How do you grip a surface that is greasy in one place, charged in the next and bare backbone in another? That is the problem posed by this site on Killer protein from Enterobacteriaceae, where methionines, leucines and phenylalanines share space with aspartates and arginines. A binder has to cover nonpolar atoms while compensating any polar group that it pulls out of water.

The target sequence, possibly one domain of the full protein: MIMNFRHKGLRDLFLLGKTSGVIPTQVKRLRHRLAVIDAACCLADIDMPGYRLHPLSGDRDGIWAISVSGNWRITFEFVNGDAYILDYEDYH

The starting binder, a nanobody: QLQLVESGGGLVQAGGSMRLSCAASGTIIGYVMGWHRQAPGKQRELVAKIGRVNTKYDDSVKGRFTISRDNTKNTVYLQMNSLKVEDTAVYYCAAQEPSYNPPRYWGQGTQVTVSS

Backbone model:
């Protein structure tokens, strides 16, 4: 279950359906990915085709990432079936 | 600040049913709402929680307890069926904002006692 967010636009999309805080062409992908994360009981439930679920390393150890589109990804911590500190970022 | 008030607790025979209510002082939209319980000599434990659409239950109550929410009444419910003596505890309503480093709000609790 999703417990909290770092990214306000992602939070507003999930809780209120507001799209103004995210990239418009990614809205459908974001909604689907958020639904999968919210329903997940374990990390394997998030390991969907095209998500490229992977852990981050170094100073971001303990953080997981999934791809949305292009360089955009959702990052989160995952503990005991709950997802924390969801963020939405463009990596390079 | 969100205030939570539980009601509906009391004495019930084993195998019986009871419904707890939690009235919030404001909107519960966006909150993860939950029920916790604390039996004598034990730590407070999660019983059930409900987010926007999904629910989670402790394994000991699955199939017997149902959490629900009415956002228009700012109220959360716990329907407890097939009650066991082991369900005897003080039951607390909880609310958590989906913000970074969120405060958690607690009710004062309601006693549930299941007699054999």
């Amino acid at each position: 279950m999703i417990m909290n967010f770092r990214h306000k636009g992602l939070r507003d999309l999930f809780l209120l359906g507001k799209t103004s805080g995210v990239i418009p062409t990614q809205v459908k992908r974001l909604r689907h990915r958020l639904a999968v994360i919210d329903a997940a009981c374990c990390l394997a439930d998030i390991d969907m085709p095209g998500y490229r679920l992977h852990p981050l390393s170094g100073d971001r150890d303990g953080i997981w990432a999934i791809s949305v589109s292009g360089n955009w990804r959702i990052t989160f911590e995952f503990v005991n079936g709950d997802a924390y500190i969801l963020d939405y970022e463009d990596y390079h | 600040q969100l205030q939570l008030v539980e009601s509906g607790g009391g004495l019930v025979q084993a195998g019986g049913s009871m419904r707890l209510s939690c009235a919030a002082s404001g909107t519960i939209i966006g909150y993860v709402m939950g029920w916790h319980r604390q039996a004598p000599g034990k730590q407070r434990e999660l019983v059930a929680k409900i987010g926007r659409v999904n629910t989670k239950y402790d394994d000991s109550v699955k199939g017997r307890f149902t959490i629900s929410r009415d956002n228009t009444k700012n109220t959360v419910y716990l329907q407890m069926n097939s009650l066991k003596v082991e369900d005897t505890a003080v039951y607390y309503c909880a609310a958590q904002e989906p913000s970074y480093n969120p405060p958690r709000y607690w009710g004062q609790g309601t006693q549930v006692t299941v007699s054999s």

Residues are numbered sequentially along each chain, not by an antibody scheme. Every structure and binding effect here is inferred by computation, not observed in an experiment. In each round, a script makes substitutions in the best binder so far, called the working design.

Round 1 changes lysine 49 to aspartate in the binder's CDR2 loop and glutamate 97 to histidine in CDR3. Lys49 rests against target Met1 and forms a salt bridge with Asp82, while Glu97 grazes target Met3. Predicted affinity decreases sharply, and the pair is dropped. The model finds no convincing way to seat the variant. Facing Asp82 with another negative charge is a plausible cause, though the histidine may contribute.

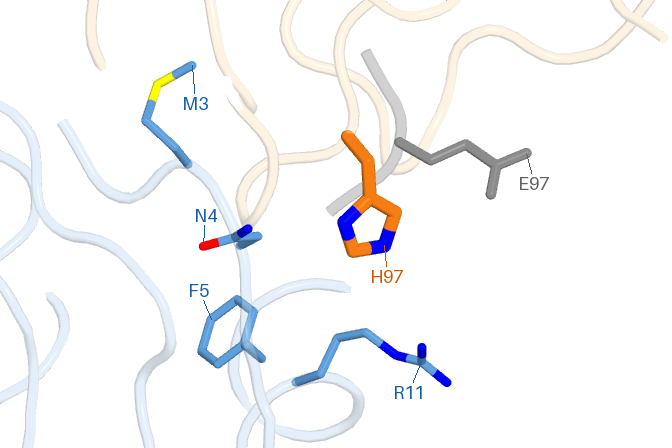
Glutamate 97 to histidine, overlaid on the earlier pose, with the old side chain gray, the new one orange, and target Met3, Asn4, Phe5 and Arg11 blue. Dashes in these pictures mark polar contacts in a single prediction; the text counts only contacts that most of the models share.

Round 2 takes arginine 52 to lysine in CDR2 and glutamate 97 to aspartate. Arg52 lies against target Phe14 and Leu15 and hydrogen-bonds to the Phe14 backbone; Glu97 only brushes target Met3. The variant is more likely to bind, by the model, and becomes the working design. Lys52 keeps the hydrogen bond but loses the packing, and Asp97 skims target Met3 and Asn4. Both substitutions preserve charge, and the contacts do not explain the gain.

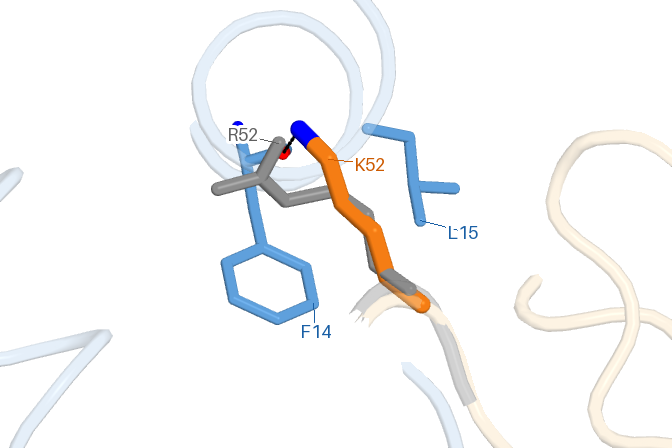
Arginine 52 to lysine, beside target Phe14 and Leu15.

Round 3 pairs asparagine 54 to aspartate, in CDR2, with serine 99 to glycine, in CDR3. Asn54 hydrogen-bonds to target Asp38, and Ser99 lightly touches target Asn4, Phe5 and Arg11. Predicted affinity decreases steeply, so neither is kept. No reliable complex emerges. Aspartate lacks asparagine's hydrogen-bond donor and probably repels Asp38, while glycine could add flexibility to its loop.

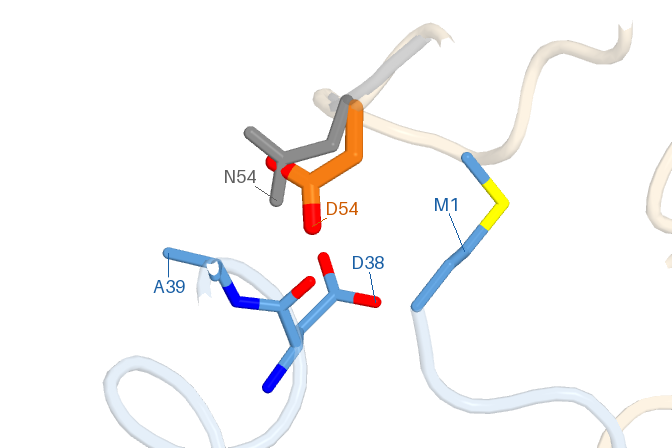
Asparagine 54 to aspartate, overlaid on the earlier pose near target Met1, Asp38 and Ala39.

Both substitutions in round 4 fall in CDR2: glycine 51 to threonine and asparagine 54 to methionine. Gly51 just reaches target Met1, and Asn54 has its hydrogen bond to target Asp38. By the model, this variant is far less likely to bind, and it is discarded. Its placement is too uncertain to read contacts from. A branched threonine may crowd a spot suited to glycine, and methionine cannot donate the bond to Asp38.

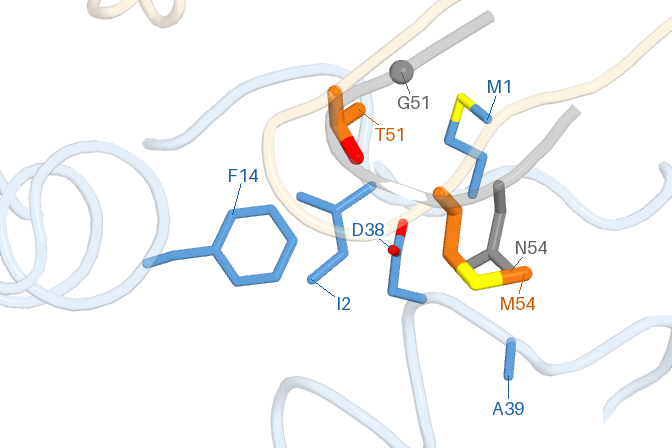
Asparagine 54 to methionine and glycine 51 to threonine, with target Met1, Phe14 and Asp38.

Round 5 tries lysine 56 to leucine in CDR2 and tyrosine 100 to tryptophan in CDR3. Lys56 sits loosely by target Met1, Asn80, Gly81 and Asp82. Tyr100 pairs its backbone with that of target Phe5, leans on Arg6 and Ile85, and hydrogen-bonds to Arg6. A large decrease in predicted affinity rules the pair out. Without a dependable pose, the cause is conjecture: leucine removes a positive charge near Asp82, and tryptophan may fit tyrosine's place poorly.

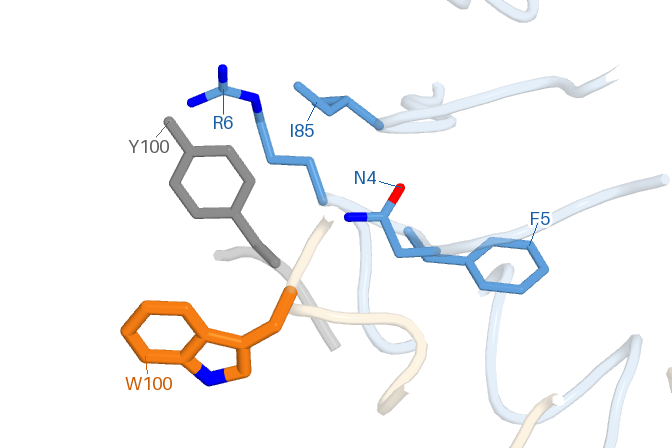
Tyrosine 100 to tryptophan, overlaid on the earlier pose beside target Phe5, Arg6 and Ile85.

Round 6 changes glycine 30 to leucine in CDR1 and proline 98 to methionine in CDR3. Gly30 grazes target Leu15. Pro98 rests on target Arg11 and Leu15 and shares a backbone hydrogen bond with Phe5. Predicted affinity increases greatly, and both substitutions enter the working design.

Leu30 now covers target Leu15 and Leu16. Met98 keeps the backbone bond and reaches target Ile2, Met3, Phe14 and Leu15, although binder Val32 loses its contact with target Met1. Burying more nonpolar surface is the likely benefit, but this round cannot divide the credit.

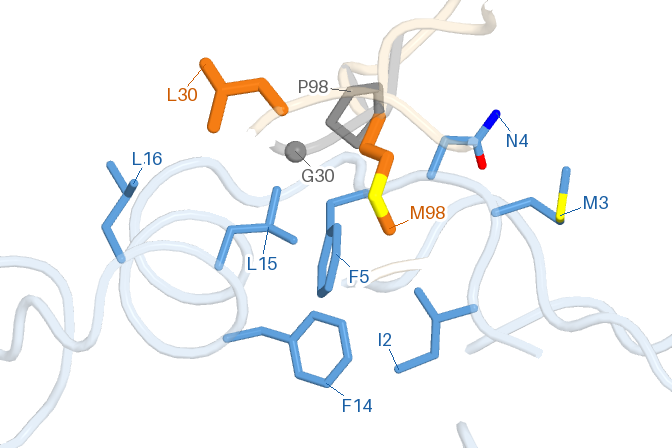
Proline 98 to methionine and glycine 30 to leucine, among target Ile2, Met3, Phe14, Leu15 and Leu16.

Round 7 brings asparagine 54 to arginine and tyrosine 100 to glutamate. Asn54 touches and hydrogen-bonds to target Asp38, while Tyr100 engages target Phe5, Arg6 and Ile85. Predicted affinity is about the same, and the working design stands.

Arg54 lies along target Met1, Asp38 and Ala39. Glu100 retains the packing and the Phe5 bond and forms a salt bridge with Arg6. Its backbone and that of binder Ser99 also bond to target Asn4, while binder Met98 slips off target Phe14. The new polar contacts may only repay the cost of taking charges out of water.

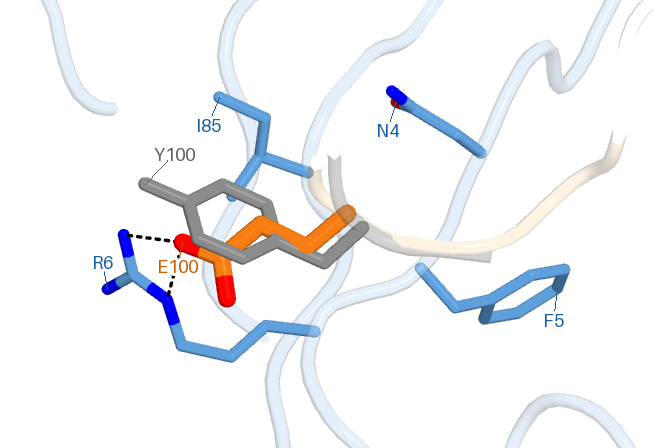
Tyrosine 100 to glutamate, with target Asn4, Phe5, Arg6 and Ile85.

In round 8, the substitutions are valine 32 to isoleucine in CDR1 and lysine 56 to glycine. Val32 sits against target Met3, and Lys56 against target Met1. The result is less likely to bind, by the model, and is set aside. Ile32 still meets Met3 and binder Asn54 gains a bond to the target's Asp38 backbone, but Gly56 makes no lasting contact. Losing lysine's reach and charge is the simplest reading.

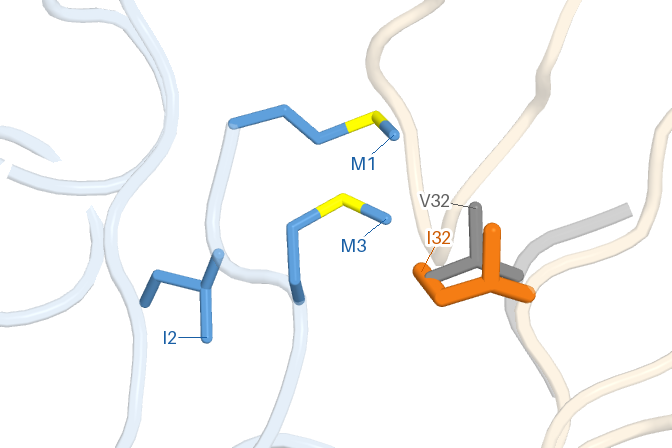
Valine 32 to isoleucine, near target Met1, Ile2 and Met3.

Round 9 changes lysine 52 to arginine and, in CDR3, proline 102 to glycine. Lys52 by now lies against target Phe14 and Leu15, and Pro102 brushes target Asn4. Predicted affinity increases, and both are carried forward. Arg52 covers the same residues, Gly102 has no stable partner, and binder Met98 loses touch with Phe14. The contacts offer no clear explanation, though glycine might let CDR3 settle more comfortably.

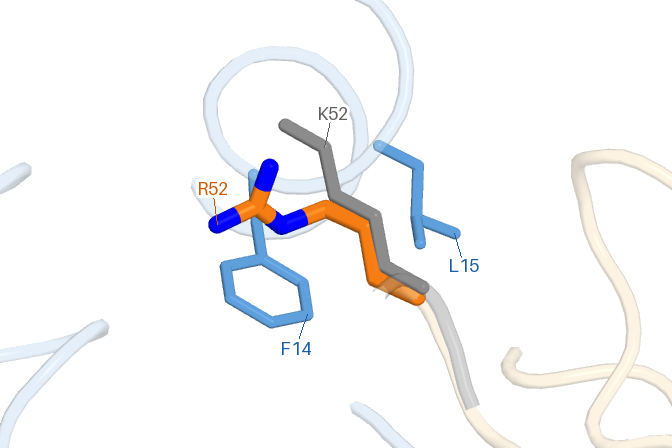
Lysine 52 to arginine, beside target Phe14 and Leu15.

Round 10 makes two CDR2 substitutions, isoleucine 50 to leucine and lysine 56 to isoleucine. Ile50 skims target Met1. Lys56 rests on Met1 too, and now also bonds to the target's Asn80 backbone and forms a salt bridge with Asp82. Predicted affinity decreases, so the working design is unchanged. Leu50 remains marginal, and Ile56 keeps only the Met1 contact. This suggests that lysine's charged tip matters as well as its hydrocarbon stem.

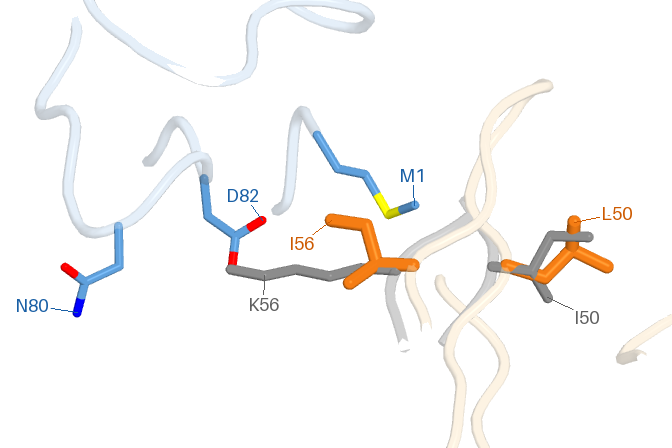
Lysine 56 to isoleucine and isoleucine 50 to leucine, with target Met1, Asn80 and Asp82.

Round 11 combines isoleucine 29 to leucine, in CDR1, with tyrosine 100 to aspartate. Ile29 touches target Leu16, and Tyr100 lies on target Arg6 and Ile85 while bonding to Phe5. By the model, the variant is less likely to bind, and it is not kept. Leu29 still meets Leu16. Asp100 holds the backbone bond and gains a salt bridge with Arg6, but the packing disappears. Aspartate is probably too short to cover the surface that tyrosine and glutamate reach.

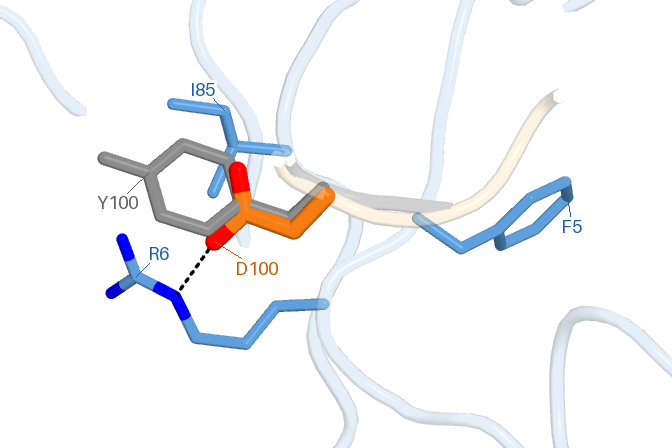
Tyrosine 100 to aspartate, near target Phe5, Arg6 and Ile85.

Round 12 takes leucine 30 to valine and glycine 51 to leucine. Leu30 covers target Leu15 and Leu16, whereas Gly51 hardly meets target Met1. Predicted affinity decreases sharply, and both are rejected.

Val30 keeps its partners, Leu51 reaches target Met1 and Phe14, binder Gln96 bonds to the target's Met3 backbone, and Met98 adds contact with target Asn4 and Phe5. However, Ile29 leaves target Leu16, and Tyr100 loses its bond to target Phe5 and its packing against Arg6. A side chain at position 51 may push the whole binder out of register, which would also fit round 4.

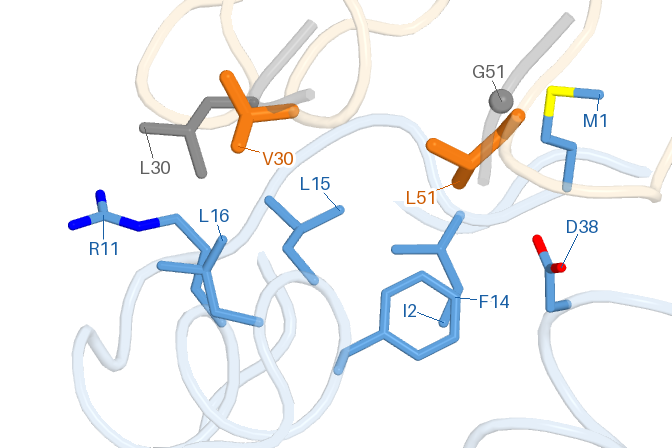
Glycine 51 to leucine and leucine 30 to valine, with target Met1, Phe14, Leu15 and Leu16.

Round 13 tries leucine 30 to glycine and arginine 52 to lysine. Leu30 rests on target Leu15 and Leu16, and Arg52 on target Phe14 and Leu15. The variant is about as likely to bind, by the model, and the working design stays. Gly30 only brushes target Arg11 and Leu15, and binder Ile29 loses Leu16. Meanwhile Lys52 touches Phe14 and bonds to its backbone, and binder Met98 regains Phe14. These shifts may cancel, or Met98 may have supplied most of the gain in round 6.

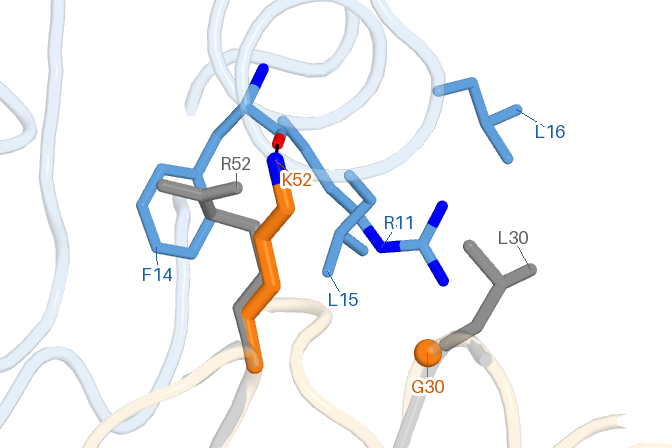
Arginine 52 to lysine and leucine 30 to glycine, with target Arg11, Phe14, Leu15 and Leu16.

Round 14 alters CDR3, with methionine 98 to leucine and tyrosine 100 to asparagine. Met98 nestles against target Ile2, Met3 and Leu15, and Tyr100 against target Arg6 and Ile85. Predicted affinity decreases, and the pair is dropped.

Both positions keep their backbone bonds to target Phe5, but Leu98 trades Ile2 and Met3 for Asn4 and Phe5, and Asn100 misses Ile85. Elsewhere, Val32 gains target Met1, Asn54 gains target Ala39, and Ile29 loses target Leu16. The shorter side chains seem to leave nonpolar surface uncovered.

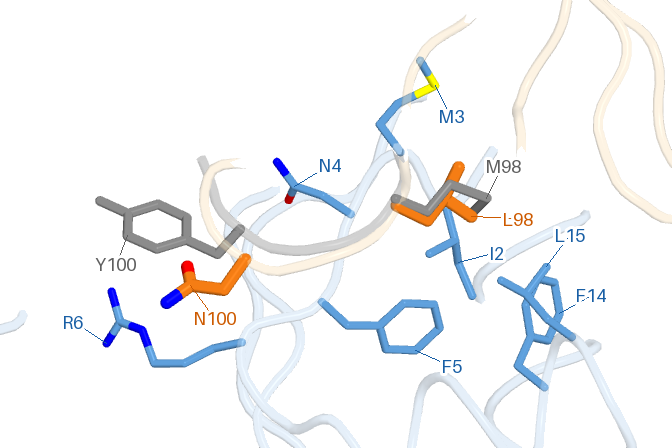
Methionine 98 to leucine and tyrosine 100 to asparagine, among target Ile2, Met3, Phe5, Arg6 and Leu15.

Round 15 changes leucine 30 to aspartate and asparagine 54 to arginine. Leu30 lies on target Leu15 and Leu16, and Asn54 bonds to the side chain and backbone of target Asp38. This variant is much less likely to bind, by the model, and is discarded.

Asp30 retains only Leu15. Arg54 stretches to target Met1, Ala39 and Cys41 and bonds to the Ala40 and Gly81 backbones. Other contacts form too, but Ile29 loses target Leu16, Met98 loses target Ile2, and Tyr100 loses its bond to target Phe5. Since Arg54 was tolerated in round 7, a charge pressed against leucine is the stronger suspect.

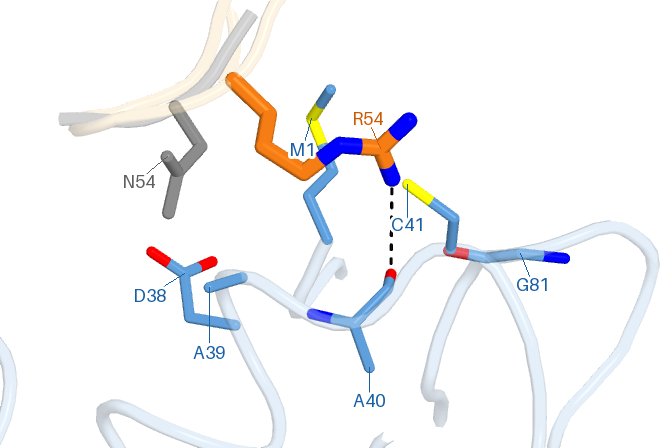
Asparagine 54 to arginine, with target Met1, Asp38, Ala39, Ala40, Cys41 and Gly81.

Round 16 pairs arginine 52 to methionine with tyrosine 100 to tryptophan. Arg52 covers target Phe14 and Leu15, and Tyr100 engages target Phe5, Arg6 and Ile85. Predicted affinity decreases, so neither is adopted. The new residues keep the same partners, leaving the loss unexplained by contacts, although tryptophan also featured in the decline of round 5.

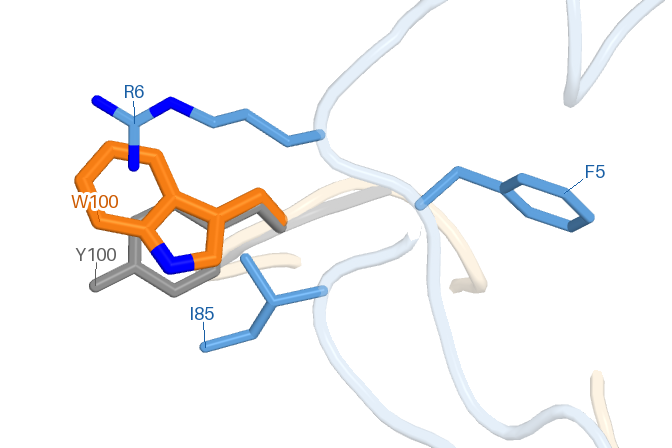
Tyrosine 100 to tryptophan, beside target Phe5, Arg6 and Ile85.

Round 17 takes asparagine 54 to valine and serine 99 to glycine. Asn54 touches and hydrogen-bonds to target Asp38, while Ser99 skims target Asn4, Phe5 and Arg11. Predicted affinity is essentially unchanged, and the working design is retained. Val54 rests on target Met1 and Asp38, perhaps replacing hydrogen bonds with packing, and Gly99 keeps the same light contacts. In hindsight, aspartate looks the likelier problem in round 3.

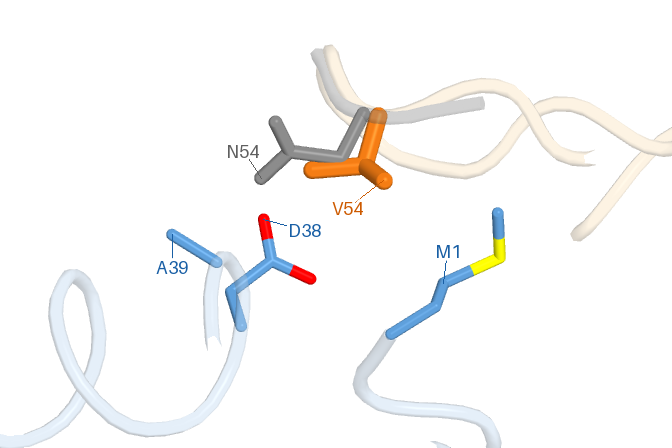
Asparagine 54 to valine, near target Met1, Asp38 and Ala39.

The best design overall is the one from round 9: QLQLVESGGGLVQAGGSMRLSCAASGTIILYVMGWHRQAPGKQRELVAKIGRVNTKYDDSVKGRFTISRDNTKNTVYLQMNSLKVEDTAVYYCAAQDMSYNGPRYWGQGTQVTVSS

It carries glycine 30 to leucine, glutamate 97 to aspartate, proline 98 to methionine and proline 102 to glycine, with position 52 back at arginine. By the model, it is far more likely to bind than the starting nanobody, and its interface is predicted with confidence.

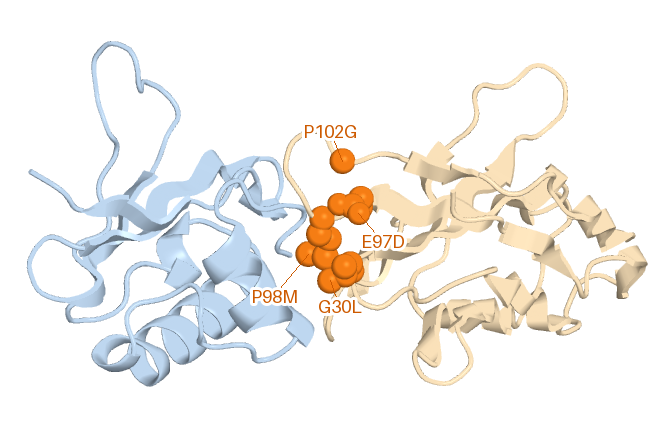
The final complex, with the target pale blue, the binder pale orange and side chains that differ from the start as orange spheres.

Because substitutions came in pairs, the preferences at single positions remain inferences. The predictions favor a binder whose CDR3 backbone pairs with target Phe5 at positions 98 and 100. They favor a long, flexible, nonpolar side chain at 98, with methionine reaching target Ile2, Met3 and Leu15. Position 100 should span target Arg6 and Ile85, as tyrosine does, with glutamate a possible alternative. In CDR1, Ile29, Leu30 and Val32 extend the cover over target Leu15, Leu16 and Met3, though glycine can be tolerated at 30.

In CDR2, the predictions favor lysines at 49 and 56, with their stems on target Met1 and their charges by Asp82, and arginine or lysine at 52 against target Phe14. Position 54 appears more permissive, accepting asparagine, valine or, in one pairing, arginine. They argue against aspartate facing the target's acids or leucines, any loss of those two lysines, a bulky replacement for Gly51, and either a short polar residue or tryptophan at 100.